# Side-chain replacements in a minibinder against a nucleotidyl transferase domain protein

The target was a polymerase nucleotidyl transferase domain-containing protein from Pseudomonadota.

Target sequence: MSMTELLQRPNASGPTRGDAPARKLDAVTLNAVRVFLEIARQHYDVGDAIVFGSRARGDHRPDSDVDLAVVLTGASYDRAVVGRELAGLAFDAMLVSGILVNPLPLWPSDLQDGQRSLPPHLVAQIRRDGVRL

Starting minibinder sequence: RSAIAFLYRALLLLYEFIEGSDEGGGDRKERNLELYYILKIYWIIFQFIRQRDEDKDDDDDDDEEEEEEMNIIRRIFKKIIRELRARLLEEAR

Predicted complex (target, then binder):
């Protein structure tokens, strides 16, 4: 079983008509996220991964970063510490995939209304444009 | 502000290091490994500084220019990393 098959487990196909922006991710983006998540899951229990930003909208440049919300299922911890570790893992992933993933660690409570741990516009962007994997 | 200037200056020094390594005539594999660790540390520091600036919220509407400068540094860094990747792929042949 290839690594590609692991990340492409059958889902319902993404929306197709004048739907929410960019529900399908291109192969380059999927490979970059797959490589990063394989590395990240060796260190963290990642429950969800949500692509947002230009690659989720489909208006990205070929060399654009992949903005990735990394939803952790364990106890919350210092976001700055986890973010630095994920940045190092993203560096390693880029050496394999050629595409830089910009990981944003978050916990499920960070996506609830009224939370102040993240800027509200960032949370809204993830909810509006995000493509869950 | 001085953090951004530091990041930019450090990036230029990393470029000089790459050029100087070729002149030293050292082991290419060892040189590429040194580049890997230096660039990885640089990237982690860049993310730390960017994250700290995002937490500063009292006058941040004046700092759109700093955000653009950070994006410029990010683009230059990516070019350098792509060069390292190419060197590592060449080693693997």
């Amino acid at each position: 079983m290839s690594m590609t098959e692991l990340l492409q487990r059958p889902n319902a196909s993404g929306p197709t008509r004048g739907d929410a922006p960019a529900r399908k991710l291109d192969a380059v983006t999927l490979n970059a996220v797959r490589v990063f998540l394989e590395i990240a899951r060796q260190h963290y229990d990642v429950g969800d991964a949500i692509v947002f930003g230009s690659r989720a909208r489909g208006d990205h440049r070929p060399d654009s970063d992949v903005d990735l919300a990394v939803v952790l299922t364990g106890a919350s911890y210092d976001r700055a510490v986890v973010g630095r570790e994920l940045a190092g893992l993203a560096f390693d992933a880029m050496l394999v995939s050629g595409i830089l993933v910009n990981p944003l660690p978050l916990w499920p409570s960070d996506l609830q209304d009224g939370q102040r741990s993240l800027p509200p516009h960032l949370v809204a962007q993830i909810r509006r444009d995000g493509v869950r994997l | 502000r001085s953090a951004i200037a530091f990041l930019y200056r450090a990036l230029l020094l990393l470029y000089e290091f790459i050029e100087g390594s070729d002149e030293g005539g050292g082991d290419r594999k060892e040189r590429n490994l040194e580049l890997y660790y230096i660039l990885k540390i640089y990237w982690i520091i860049f993310q730390f500084i960017r994250q700290r600036d995002e937490d500063k919220d009292d006058d941040d509407d004046d700092d759109e220019e700093e955000e653009e400068e950070m994006n410029i540094i990010r683009r230059i860094f990516k070019k350098i990393i792509r060069e390292l990747r190419a060197r590592l792929l060449e080693e693997a042949r």

Every structure and binding outcome described here was predicted by computation, and none was measured.

## Around the target's Leu95 and Gly88

The first trial changed the binder's Arg85 to Met, and predicted affinity fell sharply against the starting design, which served as the reference. From the binder's third helix, Arg85 had hydrogen-bonded to the backbone of the target's Leu95 and Val96 and rested against Leu95 and Gly98, where a target helix ends. With methionine, no reliable complex was predicted. Helix ends like this expose backbone carbonyls, so the likely problem was that methionine's side chain cannot donate hydrogen bonds to them.

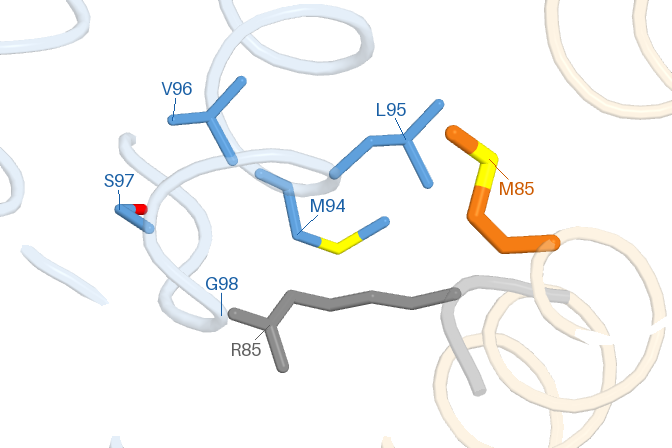
Arg85 to Met, with the old side chain in gray, the new one in orange and target residues Met94 through Gly98 in blue. Only one of the repeated predictions is pictured each time, with dashes for its possible hydrogen bonds; only those that persist from model to model count as bonds in the text.

Changing Ile44 to Val, on the binder's second helix, left predicted binding essentially unchanged. Isoleucine had lain against the target's Gly88, whereas valine leaned on the target's Arg84. One branched, nonpolar side chain seemed to serve about as well as the other, and the reference kept its isoleucine.

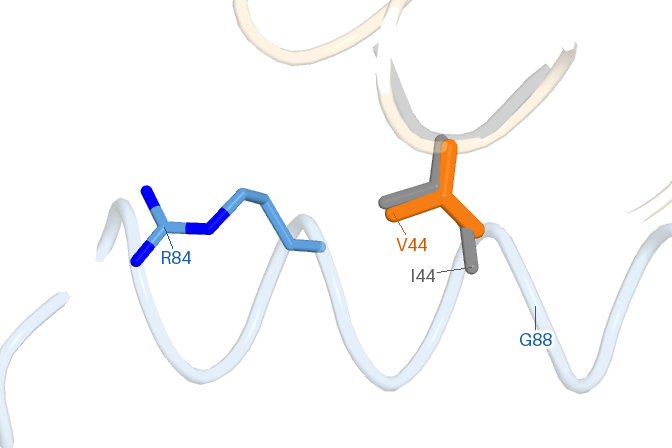
Ile44 to Val, beside the target's Arg84 and Gly88.

At the same position, Ile44 to Asn was computed to be strongly unfavorable. Asparagine only grazed Gly88, and other contacts went missing: the binder's Lys40 left Gly88, its Trp43 stopped packing against the target's Ala87, and its Lys78 lost a hydrogen bond to the backbone of the target's Asp63. A polar amide probably suited the flat surface over the glycine poorly, unsettling the wider fit.

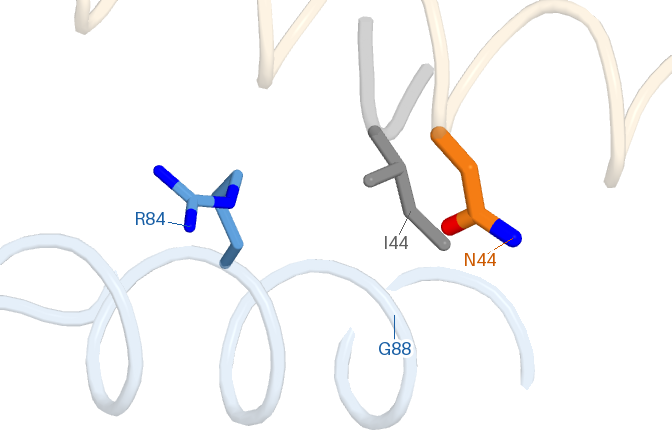
Ile44 to Asn, with target residues Arg84 and Gly88.

## The target's loops at Asp63, Asp65 and Leu100

The next trial took the binder's Arg74 to Trp, and predicted affinity decreased. This third-helix arginine had formed a salt bridge with the target's Asp65. Tryptophan hydrogen-bonded to that aspartate and packed against both it and the target's Leu100, but the added surface apparently did not make up for the missing positive charge.

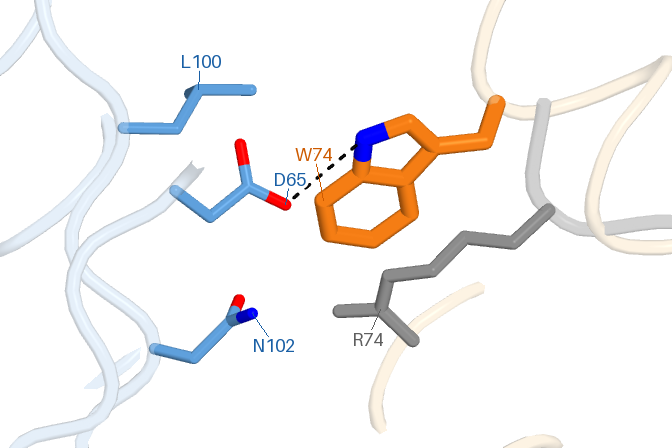
Arg74 to Trp, near the target's Asp65, Leu100 and Asn102.

One helical turn along the binder, Lys78 to Phe reduced predicted binding. Lysine had used its whole length on the target, laying its hydrocarbon stem against Leu100 while its amine formed a salt bridge with Asp65 and a hydrogen bond to the Asp63 backbone. Phenylalanine retained only the Leu100 contact, which suggested that the charged tip mattered.

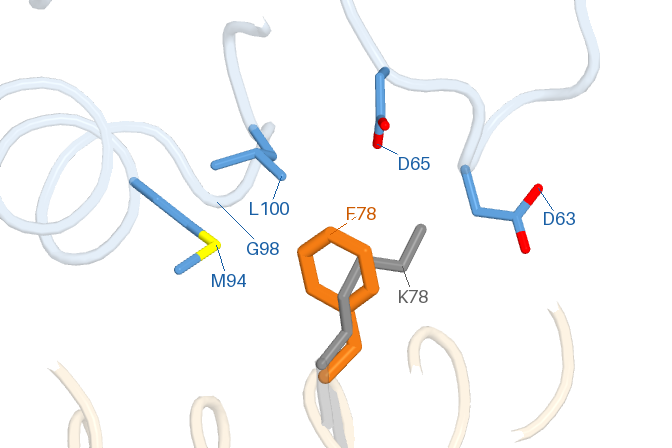
Lys78 to Phe, with the old binder laid onto the new pose, near target residues including Asp63, Asp65 and Leu100.

Pairing Lys78 to Leu with Leu84 to Val in the binder was also expected to hurt. Leucine at 78 kept the contact with Leu100 and gave up the polar bonds, while the shorter valine at 84 lost its hold on the target's Leu95. The binder's Arg82 gained a contact with the target's Asp63, and its Arg85 with Met94, without offsetting the decline. Either replacement could have contributed, and neither was kept.

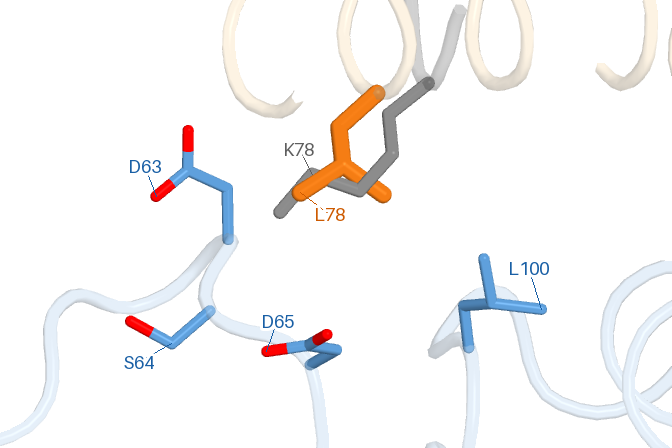
Lys78 to Leu, with the target's Asp63, Ser64, Asp65 and Leu100.

With the binder's Arg82 changed to Met, predicted affinity held about level. The arginine had only brushed the target's Asp63, Met94 and Gly98, and methionine made similarly faint contact with Met94 and Gly98. This third-helix charge had no firm partner, so there was probably little to lose. The starting design remained the reference.

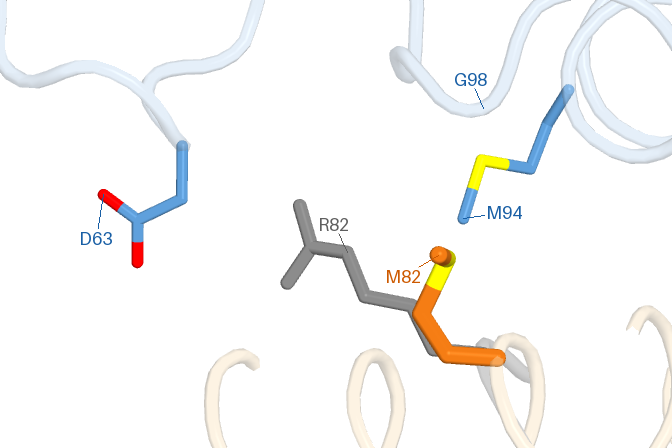
Arg82 to Met, alongside the target's Asp63, Met94 and Gly98.

## Around the target's Phe91

A trial on the binder's second helix combined Leu39 to Tyr with Trp43 to Leu, and predicted binding was greatly reduced. Both original residues had pressed against the target's Phe91. Trp43 had also touched the target's Ala87 and Leu100 and hydrogen-bonded to the Ala87 backbone. The variant could not be placed on the target with confidence. Leucine lacks tryptophan's broad ring and its hydrogen-bond donor, and tyrosine may have crowded Phe91, but the trial could not separate these effects.

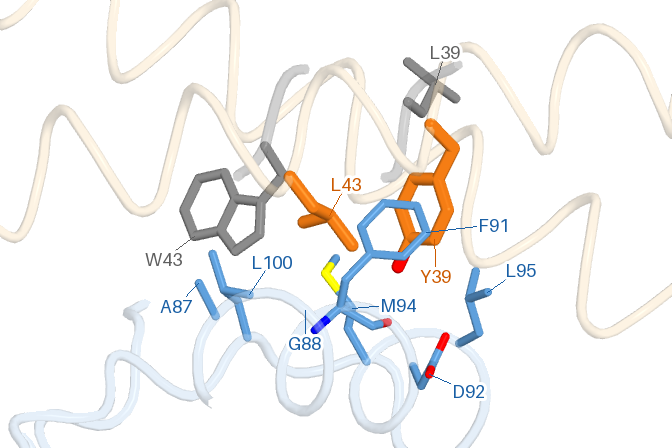
Trp43 to Leu and Leu39 to Tyr, with the variant laid onto the earlier design's pose, near target residues including Ala87, Phe91 and Leu100.

On its own, the binder's Leu39 to Phe made predicted affinity fall steeply. Where leucine had fitted against Phe91, phenylalanine left the binder without a dependable binding mode. Since both side chains are hydrophobic, size and shape were the likelier cause: there may have been no room for a rigid ring, which would also fit the result with tyrosine.

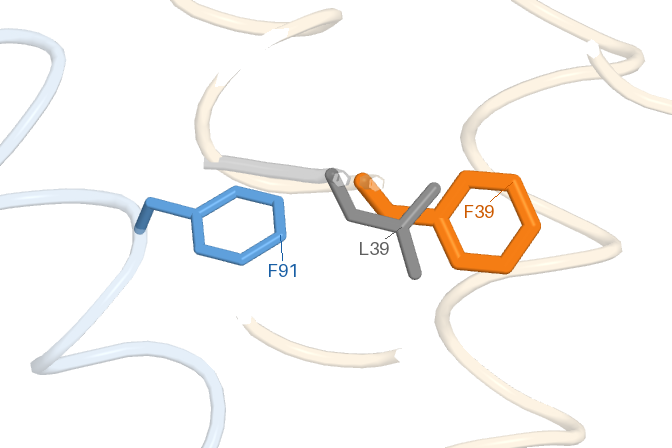
Leu39 to Phe, next to the target's Phe91.

## The target's Asp65 and Arg84 flanks

Reversing a binder charge, Lys78 to Glu, was computed to be highly unfavorable. The lysine's bonds to the target's Asp63 and Asp65 gave way to a prediction with no trustworthy arrangement of the two proteins. Glutamate would bring a negative charge close to those aspartates, and repulsion plausibly explained why it fared worse than the variants with neutral phenylalanine or leucine.

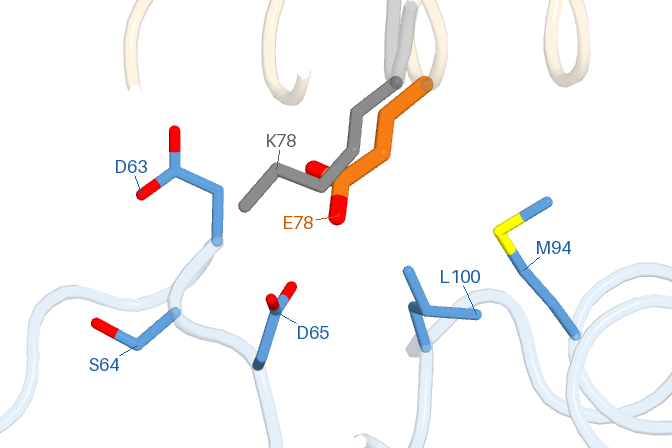
Lys78 to Glu, with the target's Asp63, Ser64, Asp65, Met94 and Leu100.

When the binder's Phe48 to Trp and Arg85 to Pro were made together, predicted affinity decreased by a wide margin. Phe48 had rested on the target's Arg84, and Arg85 had bonded to the target backbone at Leu95 and Val96, but the variant's placement was too uncertain to assign contacts. Proline cannot make those bonds and tends to disrupt helices. That agreed with the earlier sensitivity of position 85, although the bulkier tryptophan may have contributed too.

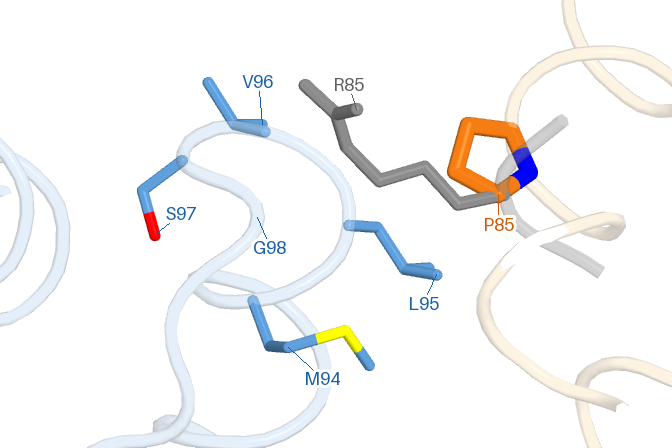
Arg85 to Pro, beside target residues Met94 through Gly98.

When the binder's Ile44 to Val and Ile80 to Met were made together, predicted affinity rose. Valine only skimmed the target's Arg84 and Gly88, where isoleucine had sat against Gly88, and position 80 on the third helix had no consistent target contact before or after. The contacts therefore did not explain the gain. Because valine alone had been neutral, Met80 or the combination was implicated, perhaps through the packing of the binder's own helices. This double variant became the reference.

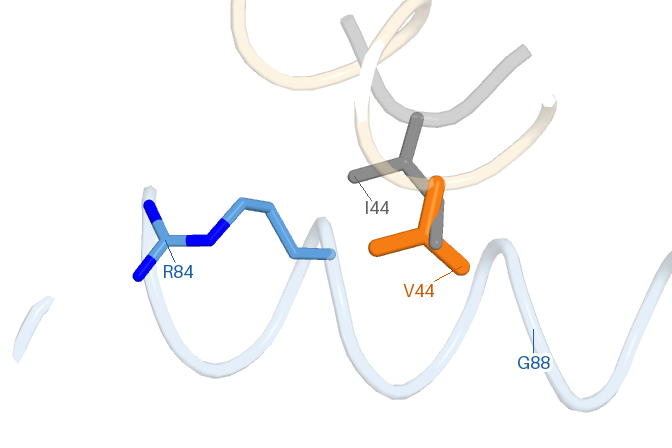
Ile44 to Val, shown with the target's Arg84 and Gly88.

On that background, the binder's Phe48 to Lys improved predicted binding. Lysine lay against the target's Arg84, as phenylalanine had, but the binder's Gln51, one turn farther along the second helix, now packed against Arg84 and hydrogen-bonded to both it and the backbone of the target's Ala80. Lysine beside arginine may seem an odd match, yet their long stems can touch while the charges point apart. The more flexible side chain may have let Gln51 reach the target. Lys48 was carried forward into the new reference.

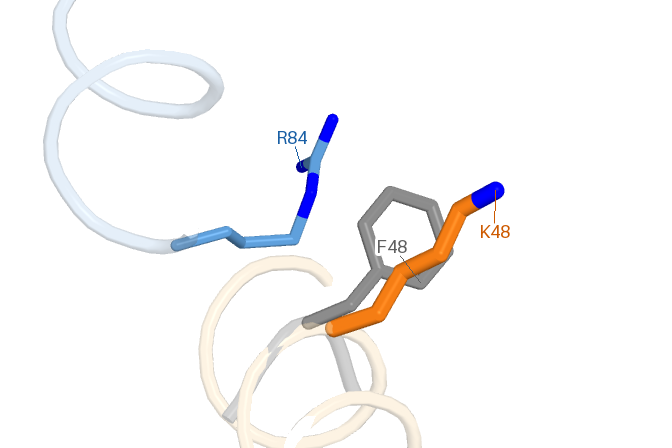
Phe48 to Lys, next to the target's Arg84.

Taking the binder's Arg74 to Lys made no appreciable difference to predicted affinity. Lysine preserved the salt bridge with the target's Asp65. Together with the tryptophan trial, this suggested that positive charge mattered more here than the exact group carrying it. The reference retained arginine.

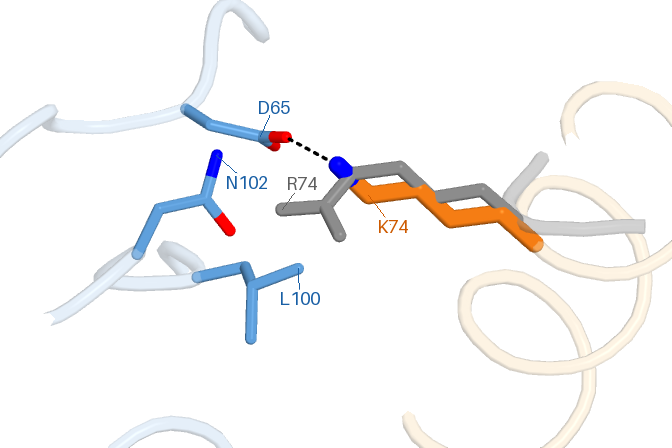
Arg74 to Lys, near the target's Asp65, Leu100 and Asn102.

The replacement of Gln47 to Val, on the binder's second helix, was computed to be roughly neutral. Glutamine had contacted the target's Ala87. Valine reached both Ala87 and Arg84, and the binder's Val44 also settled against Arg84. The extra packing brought no clear predicted benefit, so Gln47 stayed, although the position seemed tolerant of either a polar or a small nonpolar residue.

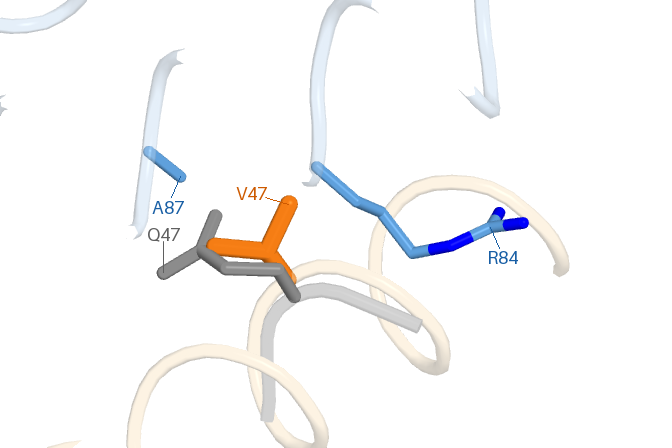
Gln47 to Val, with the target's Arg84 and Ala87.

## The binder's tyrosines at 36 and 37

Trimming the binder's Tyr36 to Ala was expected to hurt considerably. The tyrosine ring had covered the target's Phe91 and Leu95, and its hydroxyl had hydrogen-bonded to Asp92. Alanine scarcely reached Phe91. Farther along the same helix, the binder's Gln51 lost its contacts with the target's Ala80 and its hydrogen bond to Arg84, and a new bond from the binder's Arg85 to the target's Met94 backbone did not compensate. Tyr36 may thus have helped to seat the whole second helix.

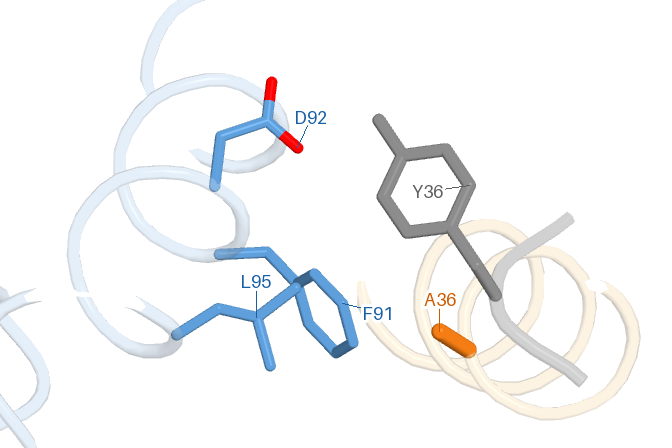
Tyr36 to Ala, beside the target's Phe91, Asp92 and Leu95.

Combining the binder's Tyr37 to Glu with Arg74 to Lys lowered predicted affinity. Position 37 had no lasting target contact in either form, and Lys74 maintained the salt bridge to the target's Asp65. Elsewhere, the binder's Lys40 gained packing against the target's Asp92, while its Arg82 and Leu84 lost touch with the target's Met94 and Leu95, respectively. Since Lys74 alone had been neutral, Glu37 or the pairing was the probable cause, acting indirectly. The reference stayed as it was.

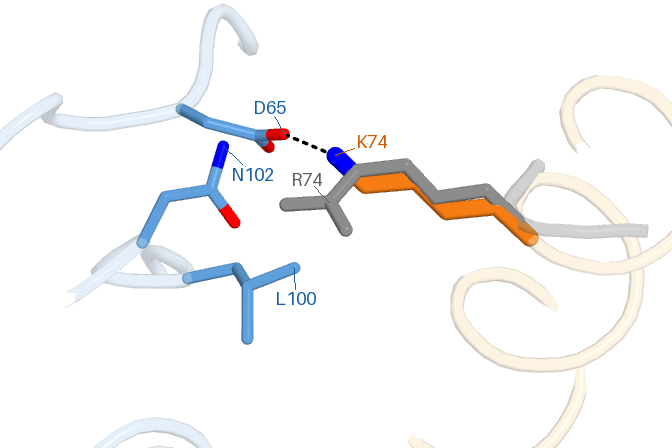
Arg74 to Lys, shown with target residues Asp65, Leu100 and Asn102.

## The whole interface

The best design overall carried Ile44 to Val, Phe48 to Lys and Ile80 to Met. Its predicted binding was greatly improved over the start, and its interface was modelled with confidence.

Final minibinder sequence: RSAIAFLYRALLLLYEFIEGSDEGGGDRKERNLELYYILKIYWVIFQKIRQRDEDKDDDDDDDEEEEEEMNIIRRIFKKMIRELRARLLEEAR

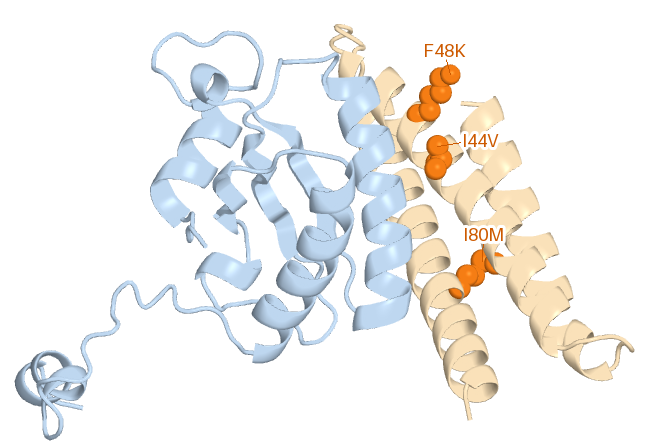
The final complex, with the target in pale blue, the binder in pale orange and the side chains that differ from the start as orange spheres.

The predictions favored a binder that surrounded the target's Phe91, Met94 and Leu95 with well-fitted hydrophobic side chains. The binder's Tyr36, Leu39 and Trp43 did this from the second helix, and its Ile81, Leu84 and Leu88 from the third. The rings at 36 and 43 also supplied hydrogen bonds, while position 39 did better with leucine than with an aromatic ring.

Around that center, the predictions favored arginine or lysine at binder position 74 and lysine at 78, facing the target's acidic loop, and arginine at 85 to bond with the end of the target helix. Toward the target's Arg84, they favored isoleucine or valine at 44 and lysine at 48, with Gln51 providing hydrogen bonds. Methionine at 80 was favorable in company with Val44, despite making no steady contact with the target.

The replacements to avoid, on this computed evidence, were those that removed positive charge at 74, 78 or 85, reversed it at 78, put an aromatic ring at 39, introduced asparagine at 44 or stripped the ring from 36. Leucine at 43, valine at 84, tryptophan at 48 and glutamate at 37 also warranted caution, though each was tried only as part of a pair.